# An antibody Fv against a DUF4878 domain protein

The starting design was an antibody Fv modelled across a helix and the neighbouring strands of a DUF4878 domain-containing protein from the Nitrospinae/Tectomicrobia group. All structures and binding outcomes described here were computed, and none was measured.

Target sequence: MAHLRSIRVGLAVGILGLWACGPGASTPEGIARRFMDRYYVAIDLRGARELCTGLALSKIDQQLELTRGVEINLDTRKPDVRYRLVDFKERGKLRKVFLFEGEVRVPKAGTYKKRCLITLREKGGAWKVSNFADQDTS

Starting design, numbered sequentially along each chain: VH: QVQLQQSGPGLVKPSQTLSLTCTVAGGSISSIYLGWSWIRQPAGKGLEWIGRIDYRGSTDYNPSLKSRVTISVDTSKNQFSLRLSSVTAEDTAVYYCARVLVIEEIDIEILDVWGKGTTVTVSS VL: AIRMTQSPSSLSASVGDRVTITCQASQDISDELNWYQQKPGKAPKLLIYVADKLQTGVPSRFSGSGFGTDFTFTISSLQPEDIATYYCQQSDSDVWTFGQGTKLEIK

In silico complex, binder last:
């Protein structure tokens, strides 16, 4: 039995008009989507870092140390990543969990899928990404 | 097996700064899956969380103490420390250091290893 | 800050008894509730984390349950060495808080 409830966000454009826009930039979902955009789509570790706290921040700082001096923009095989929100779960008042499914296209190497779990916690009155994890599902 | 070794004076005069140190033995203080915390307990009373610090030096403090507390890490000595300024008799307690373990799969933090405690008395 | 209320504040029971302690959070904390044992003169020891998971080396007579605001800690058959004060603690918010404690004594 599936234990996650699926949530559709921002898909009712044209039918209801009320669903024409995505989530606001400072909402929990808006922050989760900006993290997906910066970390997975743009591979912008420093920009993703700005959205993070806790374990997520530590993971990114570790990655920044391991990739010091490496320039991704020179890699002709930069992946094309698209994603969609698959599920959403609240855990108490102060933690929200978003499940995305991503499709990763690597030029001349193939296409595969990922499940990306983005956890947010409210810290100091603001929502921050406190953890992220992904798993290949292809 | 990780052990937490506490040190620091047991007697502090009112208005001065309480300063305690916790040395991590049998493991490194530097891990993204670990953090470090201070907790106190007045005689015959319950536990009060003071704050925590992660391996990067990022801190969170109990709002009731935030204006007077500083927690810090010295990675070269494998130690973390507590400073509590402007102490009064109300700060008399046993002070514990503890390890924070991050359980990554569920993004949960637990206090899994504790020091033996340091009794601190604030008295003239 | 999330207020944690334990019941009872103290209790006495006989060896072999089933002991139940409750903890109520002032708001929904999902399963982010831990239980600690503090024997007289000793530091607290983690027994149960995430409401119902037993820490390594903890006897199986200890258990926990709950989700949301209401949590229960149980000792299925009380032993003499279980004399202690028991604390619940939430880790859901940035500001961690403990219950006031439950002092357990043997009759």
């Amino acid at each position: 039995m599936a234990h996650l409830r699926s949530i559709r966000v921002g898909l009712a454009v044209g039918i209801l008009g009320l669903w024409a826009c995505g989530p606001g930039a400072s909402t929990p979902e808006g922050i989760a989507r900006r993290f997906m955009d910066r970390y997975y789509v743009a591979i912008d570790l420093r920009g993703a870092r700005e959205l993070c706290t806790g374990l997520a921040l530590s993971k990114i700082d570790q990655q920044l140390e391991l990739t010091r001096g490496v320039e991704i923009n020179l890699d002709t095989r930069k992946p094309d990543v698209r994603y969609r929100l698959v599920d959403f779960k609240e855990r108490g008042k102060l933690r929200k969990v978003f499940l995305f499914e991503g499709e990763v296209r690597v030029p001349k190497a193939g296409t595969y899928k990922k499940r990306c779990l983005i956890t947010l916690r409210e810290k100091g009155g603001a929502w921050k990404v406190s953890n992220f994890a992904d798993q290949d599902t292809s | 097996q990780v052990q937490l070794q506490q040190s620091g004076p047991g007697l502090v005069k009112p208005s001065q700064t309480l300063s305690l140190t916790c040395t991590v033995a049998g493991g490194s203080i530097s891990s993204i899956y670990l953090g470090w915390s201070w907790i106190r307990q007045p005689a015959g009373k319950g536990l009060e969380w003071i704050g925590r610090i992660d391996y990067r030096g990022s801190t969170d403090y109990n709002p009731s103490l935030k204006s007077r507390v500083t927690i810090s890490v010295d990675t070269s000595k494998n130690q973390f420390s507590l400073r509590l300024s402007s102490v009064t008799a109300e700060d008399t307690a046993v002070y514990y250091c503890a390890r924070v373990l991050v359980i990554e799969e569920i993004d949960i933090e637990i206090l899994d290893v504790w020091g033996k405690g340091t009794t601190v008395t604030v008295s003239s | 800050a999330i207020r944690m209320t334990q019941s009872p504040s103290s209790l006495s029971a006989s060896v072999g008894d089933r002991v139940t302690i409750t903890c109520q959070a002032s708001q929904d904390i999902s399963d982010e509730l831990n239980w600690y044992q503090q024997k007289p003169g000793k530091a607290p020891k983690l027994l149960i984390y995430v409401a119902d998971k037993l820490q390594t080396g903890v006897p199986s007579r200890f258990s926990g349950s709950g989700f949301g605001t209401d949590f229960t800690f149980t000792i299925s058959s009380l032993q003499p060495e279980d004399i202690a004060t028991y604390y619940c603690q939430q880790s859901d918010s940035d500001v961690w808080t403990f219950g006031q404690g439950t002092k357990l004594e043997i009759k």

Heavy-chain I32, Y33, Y55, R56 and E104 lay along the target helix, around L55 to Q62. Heavy-chain D107 and light-chain D31 and E32 formed salt bridges with the target's strand arginines, R91, R95 and R121. Each mutant was made from, and compared with, the best design so far, called the baseline.

## The helix and the strand edge

Heavy-chain E104G was predicted to leave affinity about as it was. The glutamate in CDR-H3 had rested on target L55 and paired with K59, whereas glycine only grazed N131. New light-chain salt bridges to target R91 and K123 may have compensated.

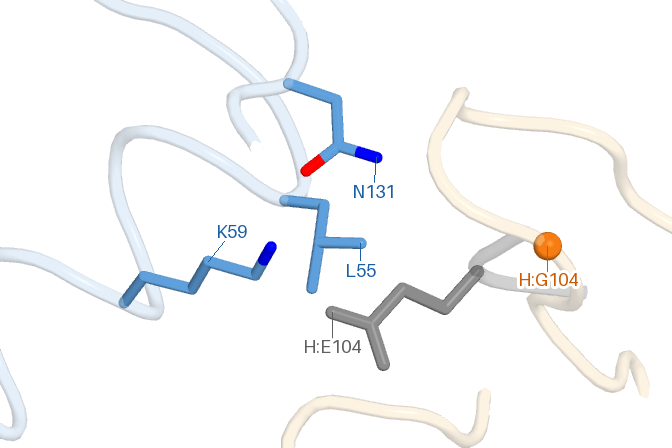
Heavy-chain E104G near target L55, K59 and N131, with the old side chain gray, the new one orange and target residues blue. These views use one predicted model apiece and draw its polar contacts as dashes; the text goes by what most predictions agree on, which may be fewer bonds.

Under heavy-chain Y55R with light-chain D28Y, the modelled interaction was strongly disfavoured. Y55 had lain against target S58 and D28 against target G92. The mutant could not be placed reliably, and neither mutation could be singled out as the cause.

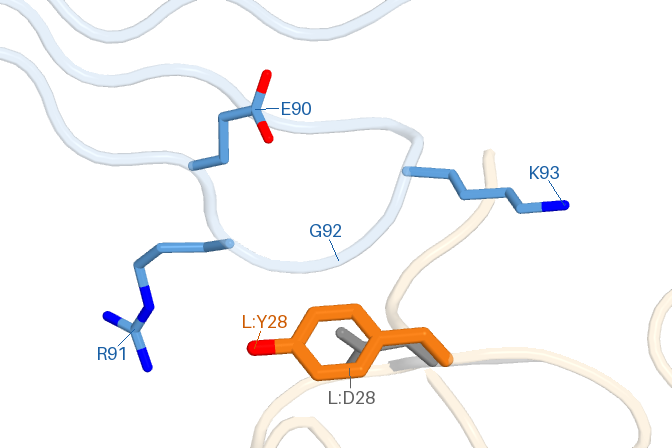
Light-chain D28Y, laid onto the earlier pose, near target E90, R91, G92 and K93.

With light-chain D92Y, the complex was expected to be more stable, and this mutant became the baseline. The CDR-L3 position kept its backbone hydrogen bond to target R121, while the new ring settled against L94. Covering that nonpolar loop residue plausibly supplied the gain.

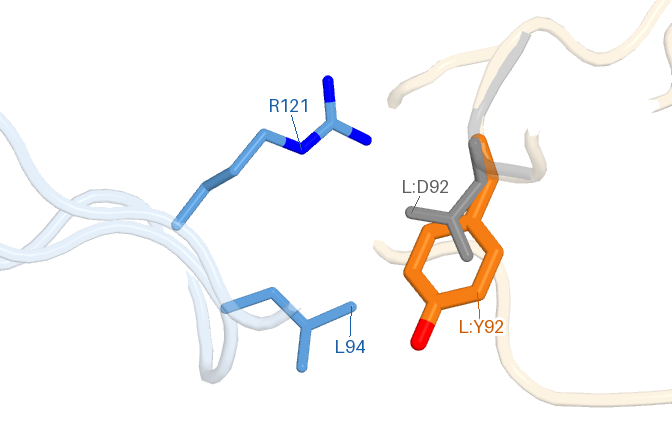
Light-chain D92Y beside target L94 and R121, with the old binder laid onto the new pose.

For heavy-chain E104V, predicted binding was much worse. The glutamate's contacts with target L55 and K59 gave way to an uncertain pose. Since glycine had been tolerated in the starting design, the trouble may have been valine's branched shape more than the missing charge.

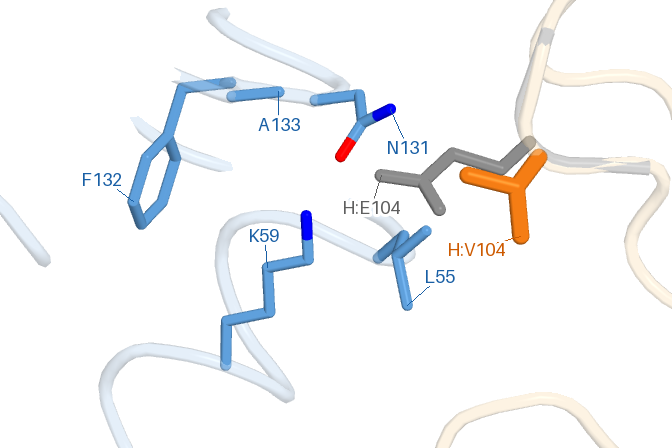
Heavy-chain E104V among target L55, K59, N131, F132 and A133.

When heavy-chain Y33R was introduced, computed affinity fell. The CDR-H1 tyrosine had covered target L55. Arginine gave up that contact and brought a positive charge near target K59, probably adding repulsion to the loss of packing.

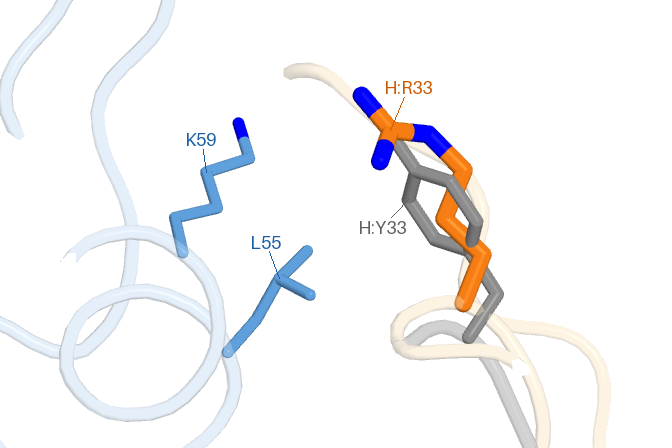
Heavy-chain Y33R beside target L55 and K59.

Heavy-chain V102N was judged equivalent to the baseline in predicted binding. Valine and asparagine each only brushed target L55, so this CDR-H3 position apparently had little to lose.

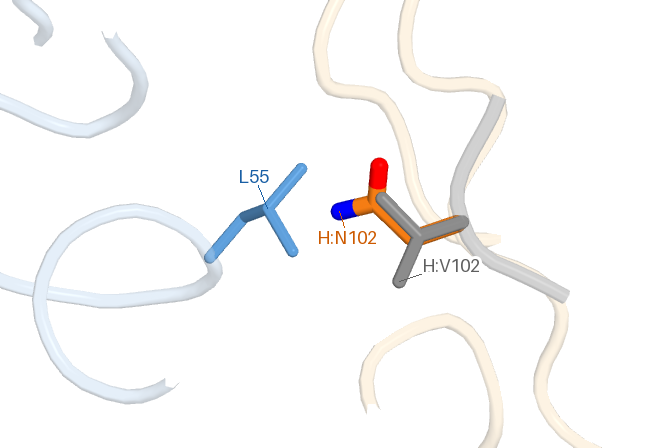
Heavy-chain V102N near target L55.

Heavy-chain I32S/R56N weakened predicted affinity. I32 had spanned target L55, S58, K59 and Q62, but serine scarcely reached L55 and S58. Asparagine at 56 stayed against target L57 and hydrogen-bonded to S58 and the G54 backbone, but lost arginine's contact with D61. The new bonds seemingly did not repay the reduced coverage, though the two mutations' shares were unresolved.

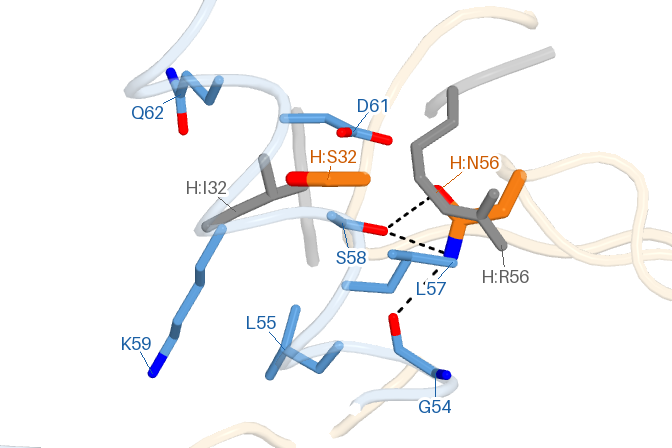
Heavy-chain I32S/R56N along target G54, L55, L57, S58, K59, D61 and Q62.

## The strand arginines and CDR-H3

Under light-chain D31Y, the modelled interaction was essentially unaffected. The CDR-L1 aspartate's salt bridge to target R91 was replaced by ring packing on the same residue. Arginine offers both a charge and a broad surface, and either seemed usable here.

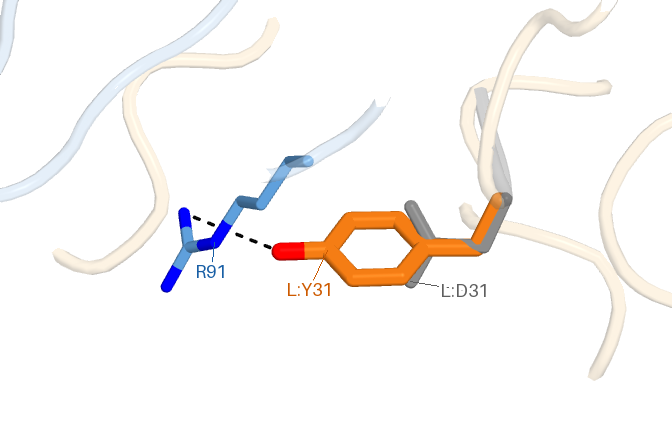
Light-chain D31Y beside target R91, with the old binder laid onto the new pose.

Light-chain E32Q made for a more stable predicted complex and was carried forward. Glutamate had formed a salt bridge with target R95. Glutamine hydrogen-bonded to it and lay against both R95 and R91, suggesting that a close polar fit could stand in for charge.

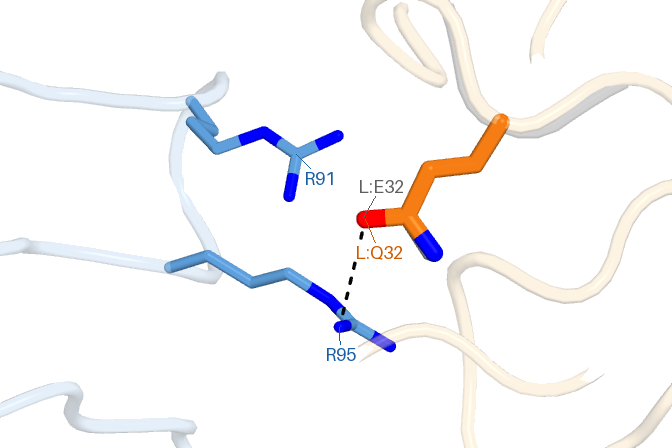
Light-chain E32Q with target R91 and R95, the old binder laid onto the new pose.

The computed verdict on heavy-chain Y33Q/D107N was far worse binding, and no dependable pose emerged. Y33 had covered target L55. D107, in CDR-H3, had paired with target R121, hydrogen-bonded to S130, R95 and R121, and touched T119 and N131. Both parts of the site were disturbed at once, so the cost of each was unknown.

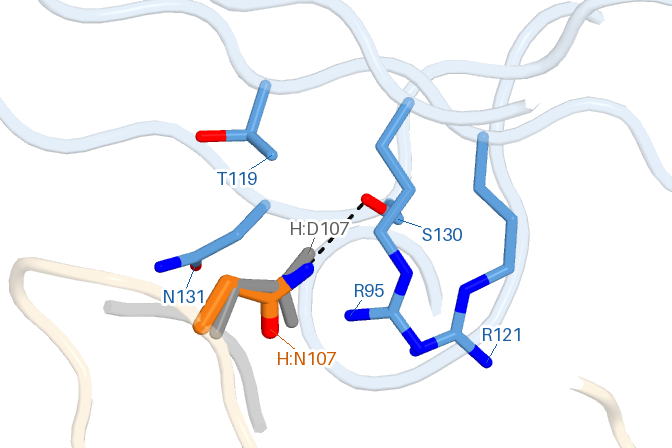
Heavy-chain D107N among target R95, T119, R121, S130 and N131.

With heavy-chain V102Q/E105P, predicted affinity rose sharply, and the pair entered the baseline. Glutamine lay against target L55, which valine had only skimmed. E105 had lacked a consistent partner, whereas proline met target L117 and made a backbone hydrogen bond to N131. Heavy-chain I106 also gained contact with target R91 and V97. Proline may have stiffened the loop in a favourable shape, but neither mutation was tested alone.

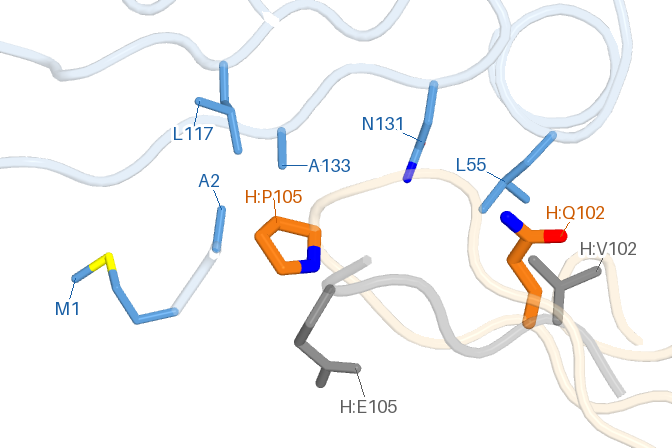
Heavy-chain V102Q/E105P near target L55, L117, N131 and A133.

The reversion light-chain Q32E was judged comparable to the new baseline in predicted binding. Salt bridges to target R91 and R95 replaced glutamine's hydrogen bonds. Glutamine's earlier advantage therefore appeared to depend on its surroundings, which now included the altered CDR-H3.

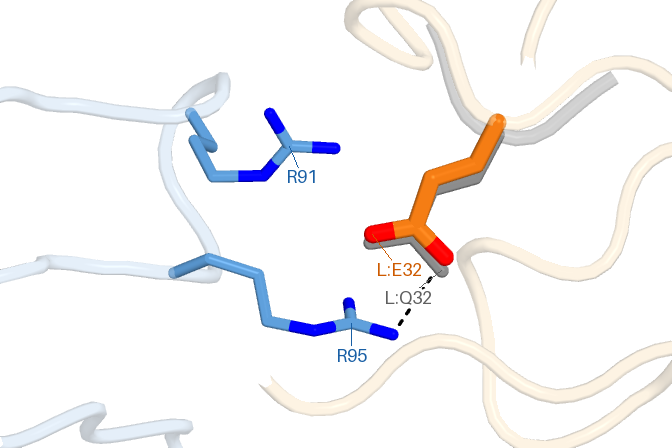
Light-chain Q32E beside target R91 and R95.

Heavy-chain I106L left computed affinity roughly unchanged. Leucine lost isoleucine's contact with target T119 but kept the packing on R91 and V97 and the backbone hydrogen bond to N131. Either aliphatic shape seemed to serve.

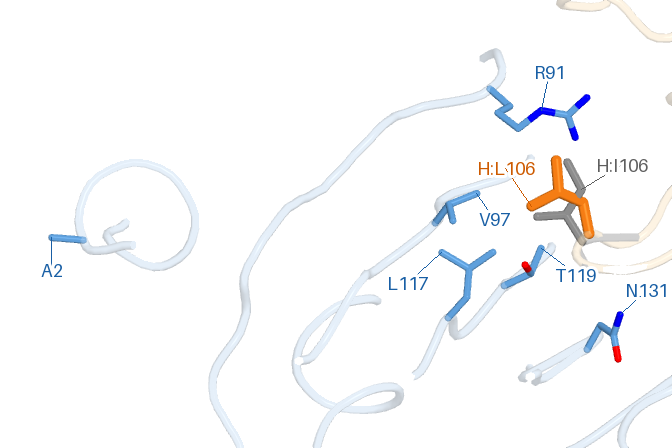
Heavy-chain I106L among target R91, V97, L117, T119 and N131.

## CDR-H1 and the light-chain loops

Under heavy-chain I32E, the predicted interaction was disfavoured. Glutamate still touched target S58, K59 and Q62 but no longer L55, and it formed no salt bridge with K59. As with the earlier serine, poorer nonpolar cover of L55 was a likely cost.

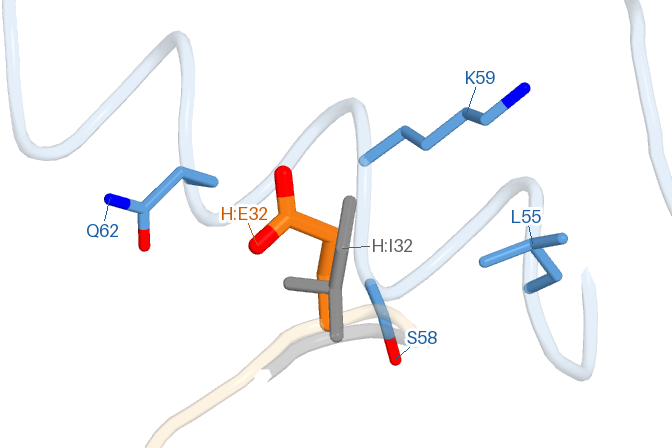
Heavy-chain I32E against target L55, S58, K59 and Q62.

With light-chain S93K, the complex was expected to be much less stable. The CDR-L3 serine had sat at the fringe of target R95 and R121. Lysine found no lasting partner, and the Fv took a different pose. Repulsion from those arginines was a possible cause, although the contacts did not establish it.

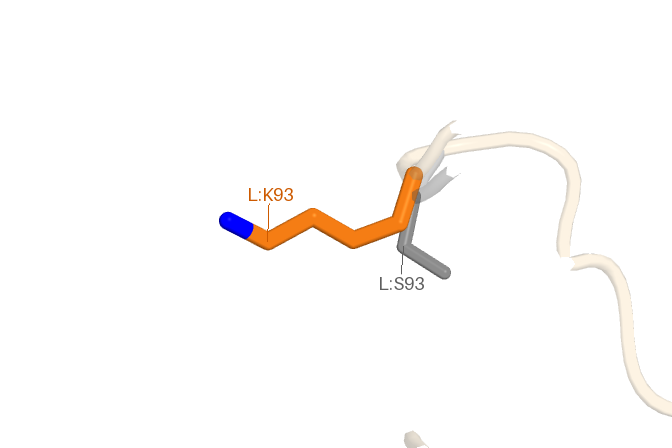
Light-chain S93K, with the old binder laid onto the new pose and no target residue close enough to draw.

For light-chain Q27N, predicted binding held steady. Neither amide at this CDR-L1 position engaged the target consistently, so shortening the side chain apparently mattered little.

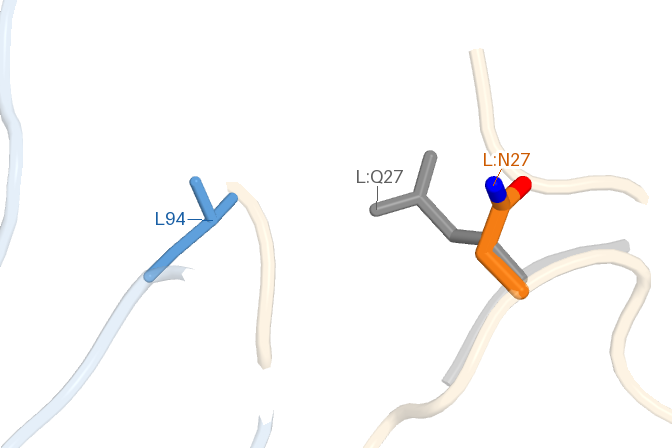
Light-chain Q27N near target L94.

On introducing light-chain D31E/Y92G, modelled affinity fell. Glutamate preserved the salt bridge to target R91. Y92 had by then lain across target R91, L94 and R95 and hydrogen-bonded to the backbone of R91, K93 and L94, whereas glycine kept only a backbone bond to R95. Loss of the ring was the likelier cause, though it was not isolated.

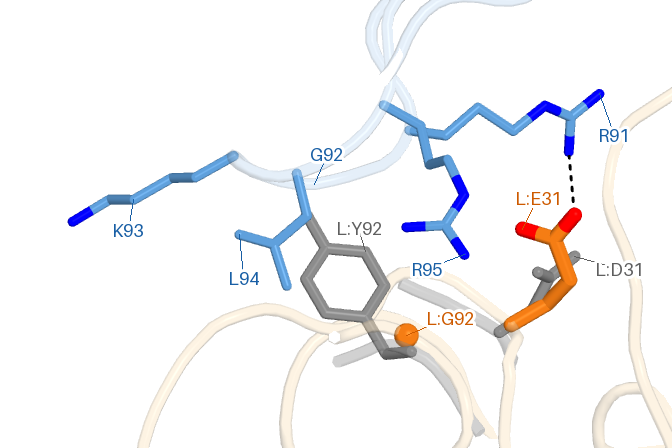
Light-chain D31E/Y92G beside target R91, G92, K93, L94 and R95.

## What the target asks of a binder

The best design combined heavy-chain V102Q/E105P with light-chain E32Q/D92Y. It had a confidently modelled interface and far better predicted binding than the start.

Final design: VH: QVQLQQSGPGLVKPSQTLSLTCTVAGGSISSIYLGWSWIRQPAGKGLEWIGRIDYRGSTDYNPSLKSRVTISVDTSKNQFSLRLSSVTAEDTAVYYCARVLQIEPIDIEILDVWGKGTTVTVSS VL: AIRMTQSPSSLSASVGDRVTITCQASQDISDQLNWYQQKPGKAPKLLIYVADKLQTGVPSRFSGSGFGTDFTFTISSLQPEDIATYYCQQSYSDVWTFGQGTKLEIK

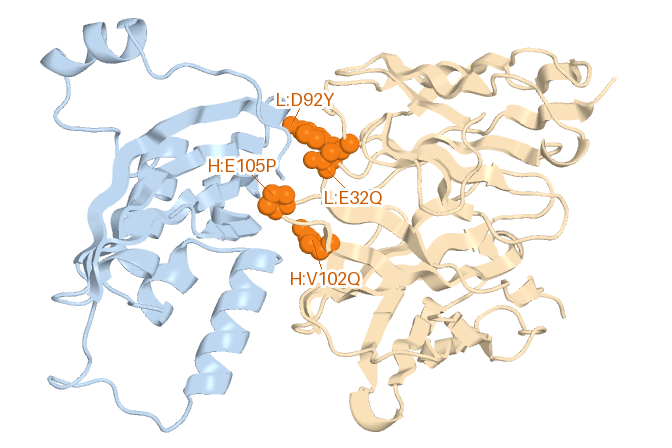
The final complex, target pale blue and binder pale orange, with side chains that differ from the start as orange spheres.

On the helix, the predictions favoured nonpolar cover of target L55 by heavy-chain I32 and Y33. On the strands, they favoured heavy-chain P105 against target L117, introduced together with Q102 against L55, and isoleucine or leucine at heavy-chain 106 against target R91 and V97. At the loop around target L94, they favoured tyrosine at light-chain 92.

The target's basic residues accepted several kinds of partner: aspartate or tyrosine at light-chain 31, and glutamine or glutamate at light-chain 32. Salt bridges also joined heavy-chain D107 to target R95, heavy-chain R56 to target D61, heavy-chain D60 to target K123, and light-chain D94 to target R121 and K123, though none of these was tested alone.

The predictions argued against positive charge at heavy-chain 33 or light-chain 93, both near basic target residues, and against glutamate at heavy-chain 32 or valine at heavy-chain 104. Overall, they favoured close packing on the target's nonpolar patches, with acidic or neutral side chains facing its arginines and lysines.